Editing a minibinder, side chain by side chain

The target, a dinitrogenase iron-molybdenum cofactor biosynthesis domain-containing protein from Heliobacteriaceae (possibly one domain of it): MSILAIPVEGAQVCDHFGHSKSFAFIRLEDGKIVNQEILPTPTMQNRHEEFPLWFSSKQVDAVIVVRIGGGVYKTLKQKGMEIFKTSPASLEEAVQRFVQNTLDKVQEDELVSCGHKHH

The starting design, a 69-residue minibinder: LEYMDRFFLVDPQGRVLPLPGRPPISAAELERMIRELRERYGRRVTVSRDRMKDGNFVVHVRYPAPPNQ

Computed backbone of the complex, before any changes:
Amino acid sequence: MSILAIPVEGAQVCDHFGHSKSFAFIRLEDGKIVNQEILPTPTMQNRHEEFPLWFSSKQVDAVIVVRIGGGVYKTLKQKGMEIFKTSPASLEEAVQRFVQNTLDKVQEDELVSCGHKHH
Amino acid sequence: LEYMDRFFLVDPQGRVLPLPGRPPISAAELERMIRELRERYGRRVTVSRDRMKDGNFVVHVRYPAPPNQ
């Protein structure tokens, strides 16, 4: 049993996690969607701290993104969520790719920007 | 109408844990805030409390508020 959080715009996965005005929360049992809820993104004062709390309150196990910022990636990982990368897709396609285990996990080193990297 | 969302982290003993960049509040202050919001907005206030995997709880308070206020 898995609960997914996916940034969406209409029926499509939103290209940028941090710019998404809505999220889909998908409950999966045995590879089938048993619940889907699309909610507006809350008004957040600190996205790095509040996205993990919001997703934790929804018992999210995994997040599917096209792109995600390194800061919120880190805080979601710290709360035990896995982050998967998809090419642009509809919500339905993204969920099916996850179910078929065809999505790669986002790695922290692919999100490094202009900063010192700790070795 | 636009909504405001507030998130609080609460331990199993009922204490509100601090979050970075936010002033700390006590459990009593959180209860007072919720009571005052319900007096103002009635049934349009939602409060949920959900247990996290680490045993702490997230309290999510949602209420209508005008923008820029």

The site centers on a helical stretch of the target carrying acidic Glu49 and Glu50, hydrophobic Leu53 and Trp54, and small, polar Ser56 and Ser57. Target loops add Pro42, Thr43 and Asp61. The binder meets this surface with three strands and nearby loops. Every structure here, and every gain, loss or tie, is a computational estimate rather than a measurement.

Q: Is the candidate with Met4Ile, Leu19Asn and Lys53Gln predicted to improve on the starting design?

A: No, it is a step backward. Binder Leu19 rests against target Leu53, which polar asparagine only grazes. Neutral glutamine gives up binder Lys53's salt bridge to target Asp61, while position 4 stays marginal. Either loss could explain the decline.

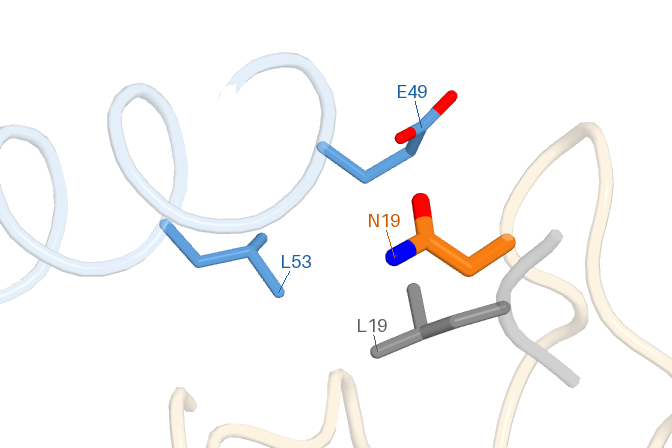
Leu19Asn beside target Glu49 and Leu53, with the old side chain gray, the new one orange and target residues blue. Here and below, any dashes link polar atoms that lie close in one sampled model; a bond that most other predictions lack is treated as absent in the text.

Q: Would Lys53Glu alone make a stronger or weaker predicted binder?

A: Weaker. The salt bridge to target Asp61 disappears, and glutamate finds no lasting partner. An acidic neighbor probably calls for a positive charge here.

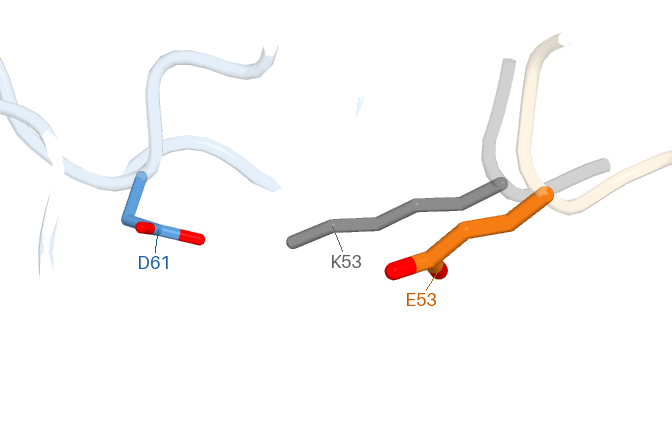
Lys53Glu beside target Asp61.

Q: Does Leu9Pro give better predicted affinity than the starting design has?

A: Yes, far better, and this becomes the best design so far. Leu9, in the binder's first strand, only brushes target Leu53, whereas proline settles against it. Binder Asp5 and Phe7 gain backbone hydrogen bonds to target Thr43 and Glu50, and binder Leu19 reaches target Glu49. Proline often disrupts strands, but here its compact ring may seat the strand more snugly.

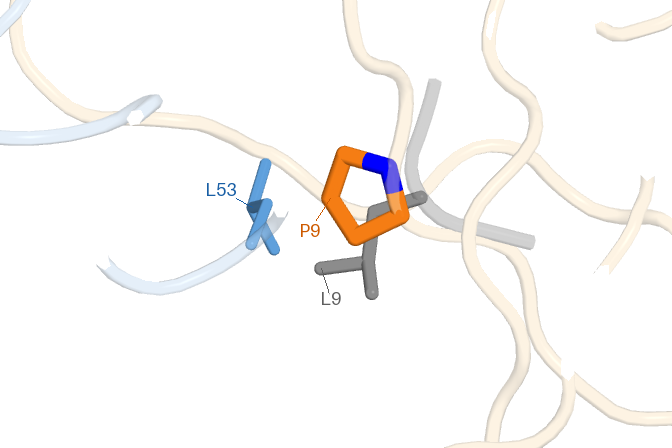
Leu9Pro beside target Leu53.

Q: Are Glu2Pro, Arg43Lys and Val58Leu together expected to improve on the best design so far?

A: Yes, and all three carry forward. Binder loop positions 2 and 43 have no steady contact before or after. In the third strand, Leu58 meets target Leu53 and Ser57, as valine does. Nearby, binder Met52 gains contact with target Ser57, and binder Lys53 with target Ser56, although the two newly gained backbone bonds and a contact from binder Met4 are lost. The longer leucine may adjust the fit, but no single edit can take the credit.

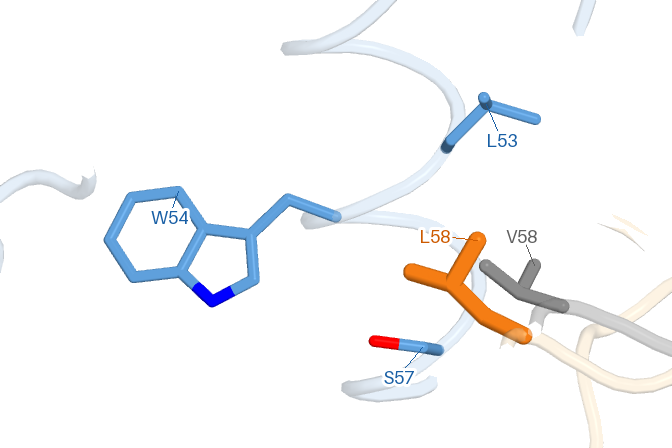
Val58Leu beside target Leu53, Trp54 and Ser57.

Q: With Asp5Pro, is modelled binding stronger or weaker?

A: Much weaker. Binder Asp5 lies against target Pro42 and hydrogen-bonds to the backbone of target Thr43. Proline's ring cannot make that bond and touches target Gln45 instead. Binder Arg6 and His60 pick up contacts with this loop, apparently without making up for the lost anchor.

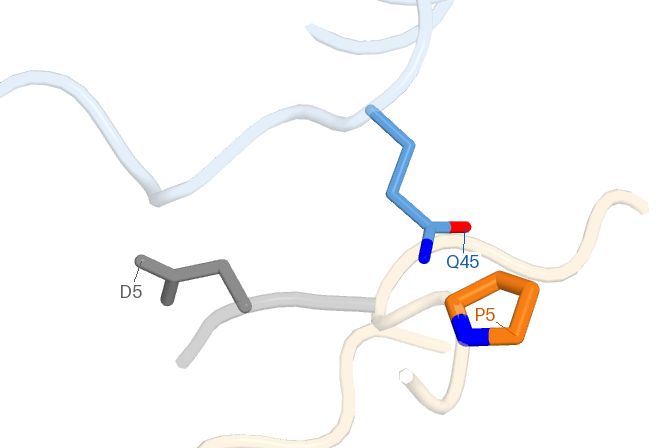
Asp5Pro near target Gln45, with the old binder laid onto the new pose.

Q: Do Phe7Ala, Asp50Glu and Arg51Tyr give better computed affinity?

A: No, far poorer. No reliable bound arrangement emerges, so the new contacts are unknown. Before the edits, binder Phe7 nestles among target Pro42, Met44, Glu50 and Trp54, binder Asp50 skims target Ser57, and binder Arg51's backbone bonds to target Gln59. Removing the aromatic ring is a plausible cause, though it is not tested alone.

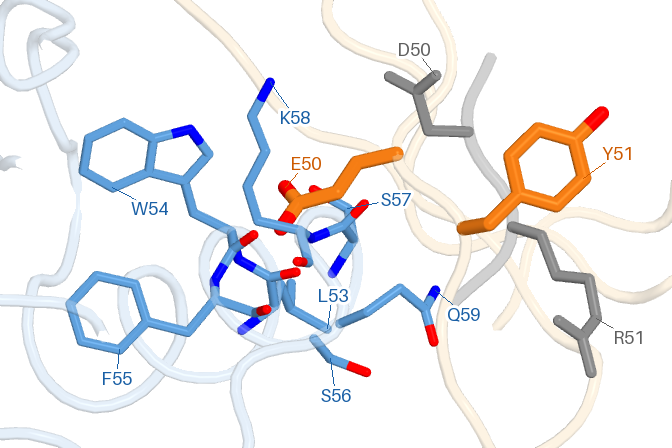
Arg51Tyr and Asp50Glu along target Leu53 through Gln59, with the candidate laid onto the earlier design's pose.

Q: Is Leu58Ser predicted to be an improvement?

A: No, a large step backward. Serine still touches target Leu53 and even hydrogen-bonds to its backbone, but no longer reaches target Ser57. Binder Met52 and Lys53 also lose contacts with target Ser57 and Ser56. New hydrogen bonds at target Thr43 and Gln45 seem a poor trade for hydrophobic bulk against the helix.

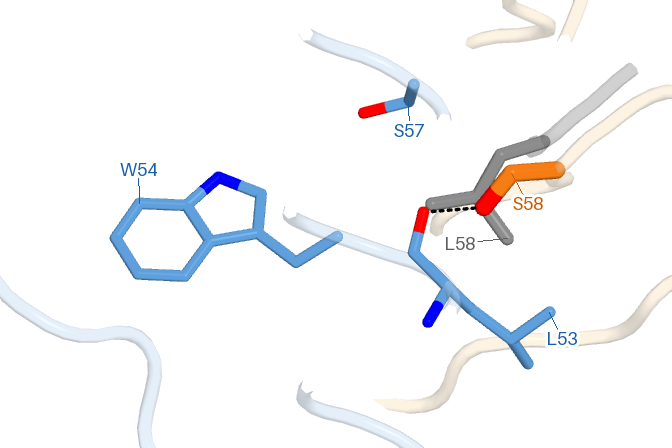
Leu58Ser beside target Leu53, Trp54 and Ser57.

Q: Would Met4Gln, Asp5Thr and Arg22Thr strengthen or weaken predicted binding?

A: Weaken it. Binder loop residue Arg22 forms a salt bridge with target Glu50, while its replacement merely grazes target Asn46. Binder Thr5 stays against target Pro42 but bonds to target Thr43 through its own backbone, and position 4 remains peripheral. The missing charge pair may matter, as may the altered bond.

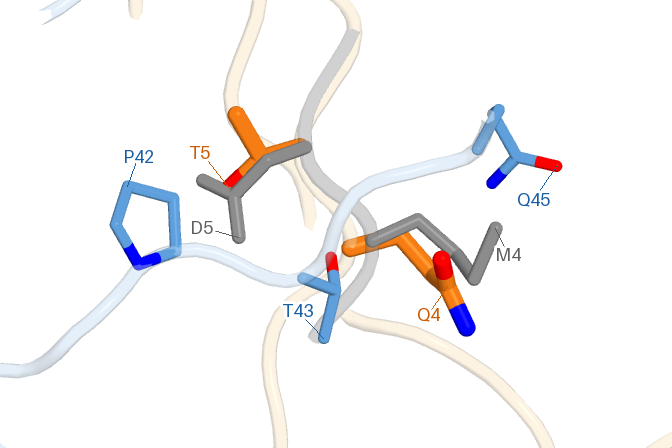
Asp5Thr and Met4Gln beside target Pro42, Thr43 and Gln45.

Q: Does Arg22Lys raise the expected affinity?

A: No, it is about equal, so arginine stays. Lysine preserves the salt bridge to target Glu50 and adds a hydrogen bond to target Gln45. This suggests the positive charge matters more than which side chain supplies it.

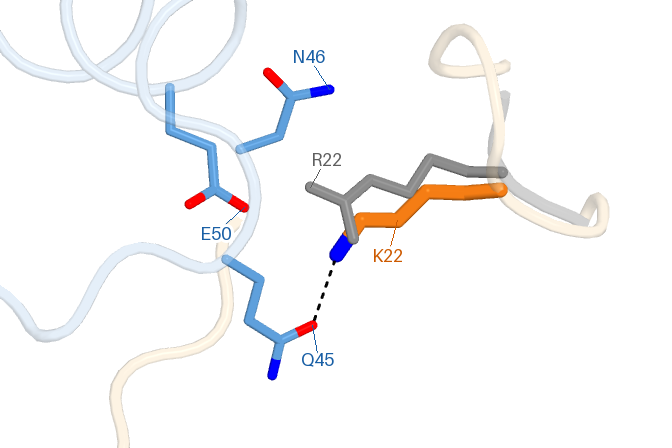
Arg22Lys beside target Gln45, Asn46 and Glu50.

Q: Is the candidate with Asp5Glu, Lys53Asn and Asp54Gly a predicted improvement?

A: No, it is far worse, and its placement on the target is uncertain. In the best design so far, binder Lys53 lies along target Ser56 and Gln59, hydrogen-bonds to target Ser56 and Val60, and pairs with target Asp61. Short, neutral asparagine probably cannot do all that. Glutamate also lengthens the anchor at position 5, and glycine may loosen the loop where binder Asp54 brushes target Ser56. These effects cannot be separated.

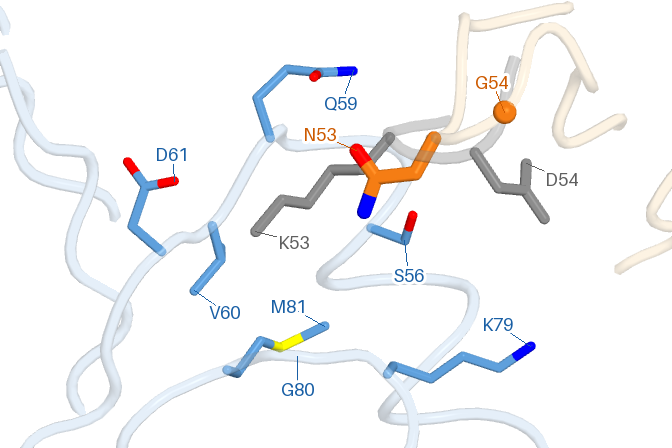
Lys53Asn and Asp54Gly near target Ser56, Gln59, Val60 and Asp61, with the candidate laid onto the earlier design's pose.

Q: With Met52Val, would you expect a stronger or weaker binder?

A: The prediction is much weaker. Met52, in the binder's second strand, spans target Leu53, Ser56 and Ser57. Valine keeps the serines but loses the leucine, and binder Lys53 stops leaning on target Ser56. Methionine's long, flexible chain likely offers reach that branched valine lacks.

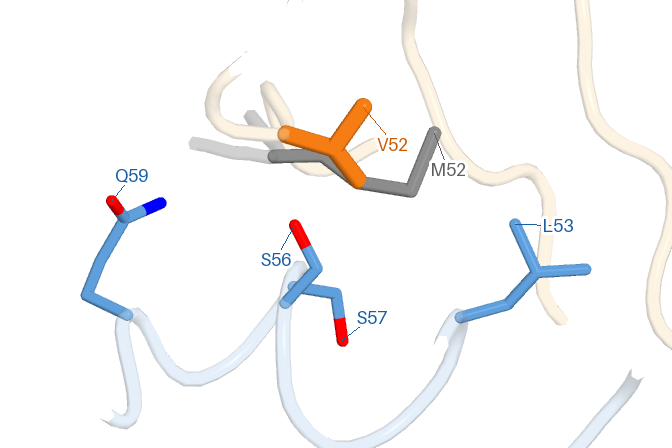
Met52Val beside target Leu53, Ser56, Ser57 and Gln59.

Q: Does Phe7Trp give better modelled affinity?

A: No, far poorer. Tryptophan retains target Pro42, Glu50 and Trp54 but loses target Met44. The larger ring may fit awkwardly, though this modest change in contacts does not fully explain so large a drop.

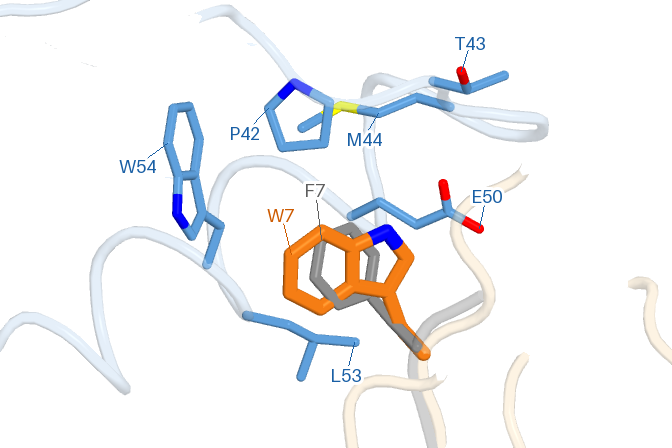
Phe7Trp among target Pro42, Met44, Glu50 and Trp54.

Q: Are Asp5Glu, Phe7Met and Arg51Ala predicted to beat the best design so far?

A: No, they fall far behind, with no dependable model of the complex. Two binder residues facing target Pro42 change together, one growing longer and the other losing its flat ring, which may unseat the first strand. Alanine could in principle keep binder Arg51's backbone bond to target Gln59, but its role is unresolved.

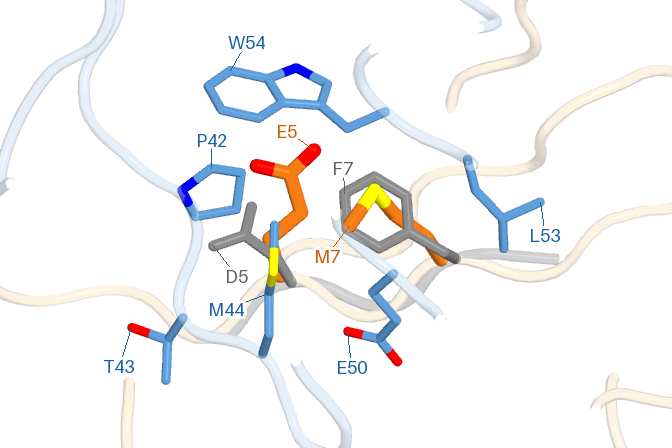
Phe7Met and Asp5Glu near target Pro42, Thr43, Met44 and Trp54.

Q: Would Phe7Trp, Pro20Asp and Met52Leu make computed binding stronger or weaker?

A: Much weaker, and the candidate cannot be placed with confidence. Tryptophan is already unfavorable alone. Binder Pro20 rests on target Glu49, where aspartate could bring charge repulsion, and leucine may not match binder Met52's reach across the helix. Whether those two add harm is unknown.

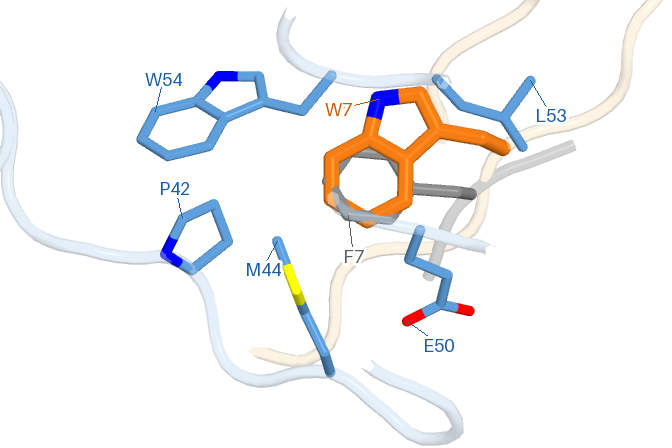
Phe7Trp near target Pro42, Met44, Glu50, Leu53 and Trp54.

Q: Does Met4Thr improve predicted affinity?

A: No, it is about the same, and methionine stays. Binder Met4 lightly touches target Thr43 and Gln45, and threonine brushes only the former. This side chain probably contributes little.

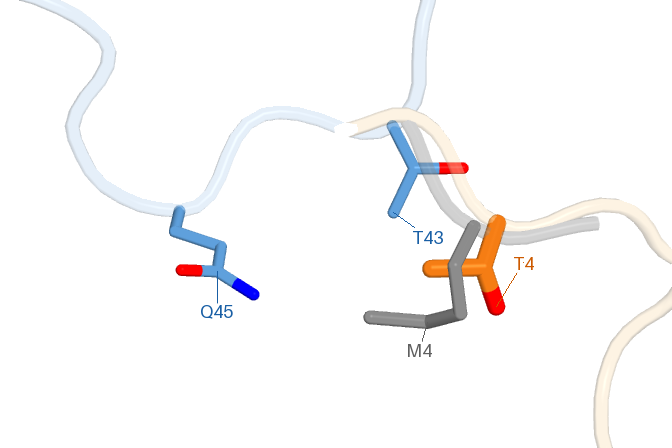
Met4Thr beside target Thr43 and Gln45.

Q: Is the candidate with Tyr3Thr, Arg51Tyr and Lys53Leu expected to be an improvement?

A: No, a large step backward. Binder positions 3 and 51 keep their backbone bonds to target Thr43 and Gln59. The new leucine still contacts target Ser56 and Gln59, but lacks lysine's hydrogen bond to target Val60 and salt bridge to target Asp61. That points to the lost lysine, without clearing the other edits.

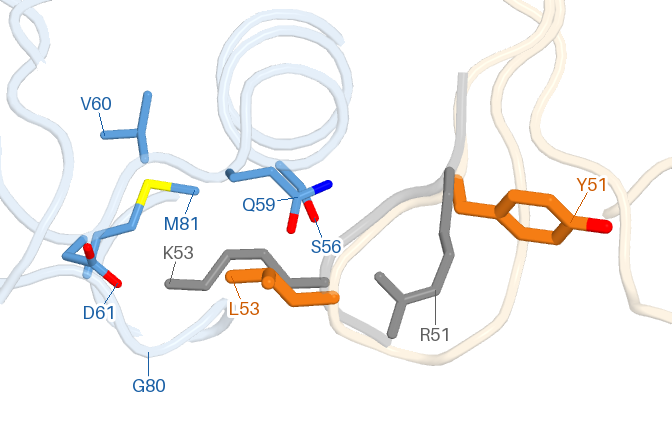
Lys53Leu and Arg51Tyr beside target Ser56, Gln59, Val60 and Asp61.

The best design overall carries Glu2Pro, Leu9Pro, Arg43Lys and Val58Leu. It has a confidently modelled interface and is predicted to bind far better than the start.

Its sequence: LPYMDRFFPVDPQGRVLPLPGRPPISAAELERMIRELRERYGKRVTVSRDRMKDGNFLVHVRYPAPPNQ

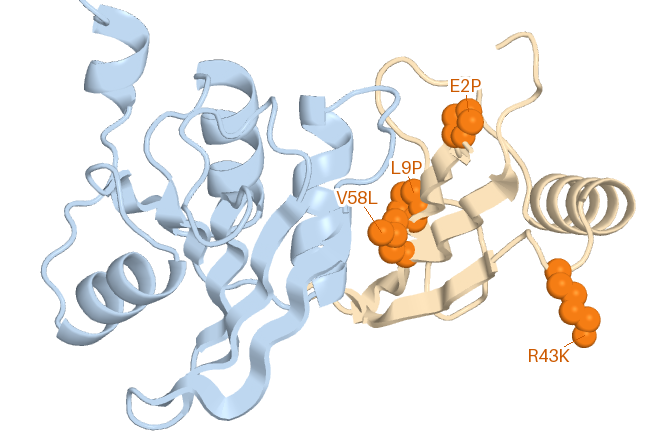
The final complex, with the target pale blue, the binder pale orange and side chains that differ from the start as orange spheres.

So what does this target want? Around target Leu53 and the neighboring serines, the predictions favor a close hydrophobic fit from binder Pro9, Leu19, Met52 and Leu58, with proline the clearest single gain. At the target's Pro42 loop, they favor phenylalanine at binder position 7 and a hydrogen-bonding aspartate at 5. For the target's acids, they favor positive partners: lysine at binder position 53 for Asp61, and arginine or lysine at 22 for Glu50.

Binder position 4 looks tolerant. The predictions argue against shrinking binder residue 52 or 58, enlarging 7 to tryptophan, putting proline at 5, or giving up either salt bridge.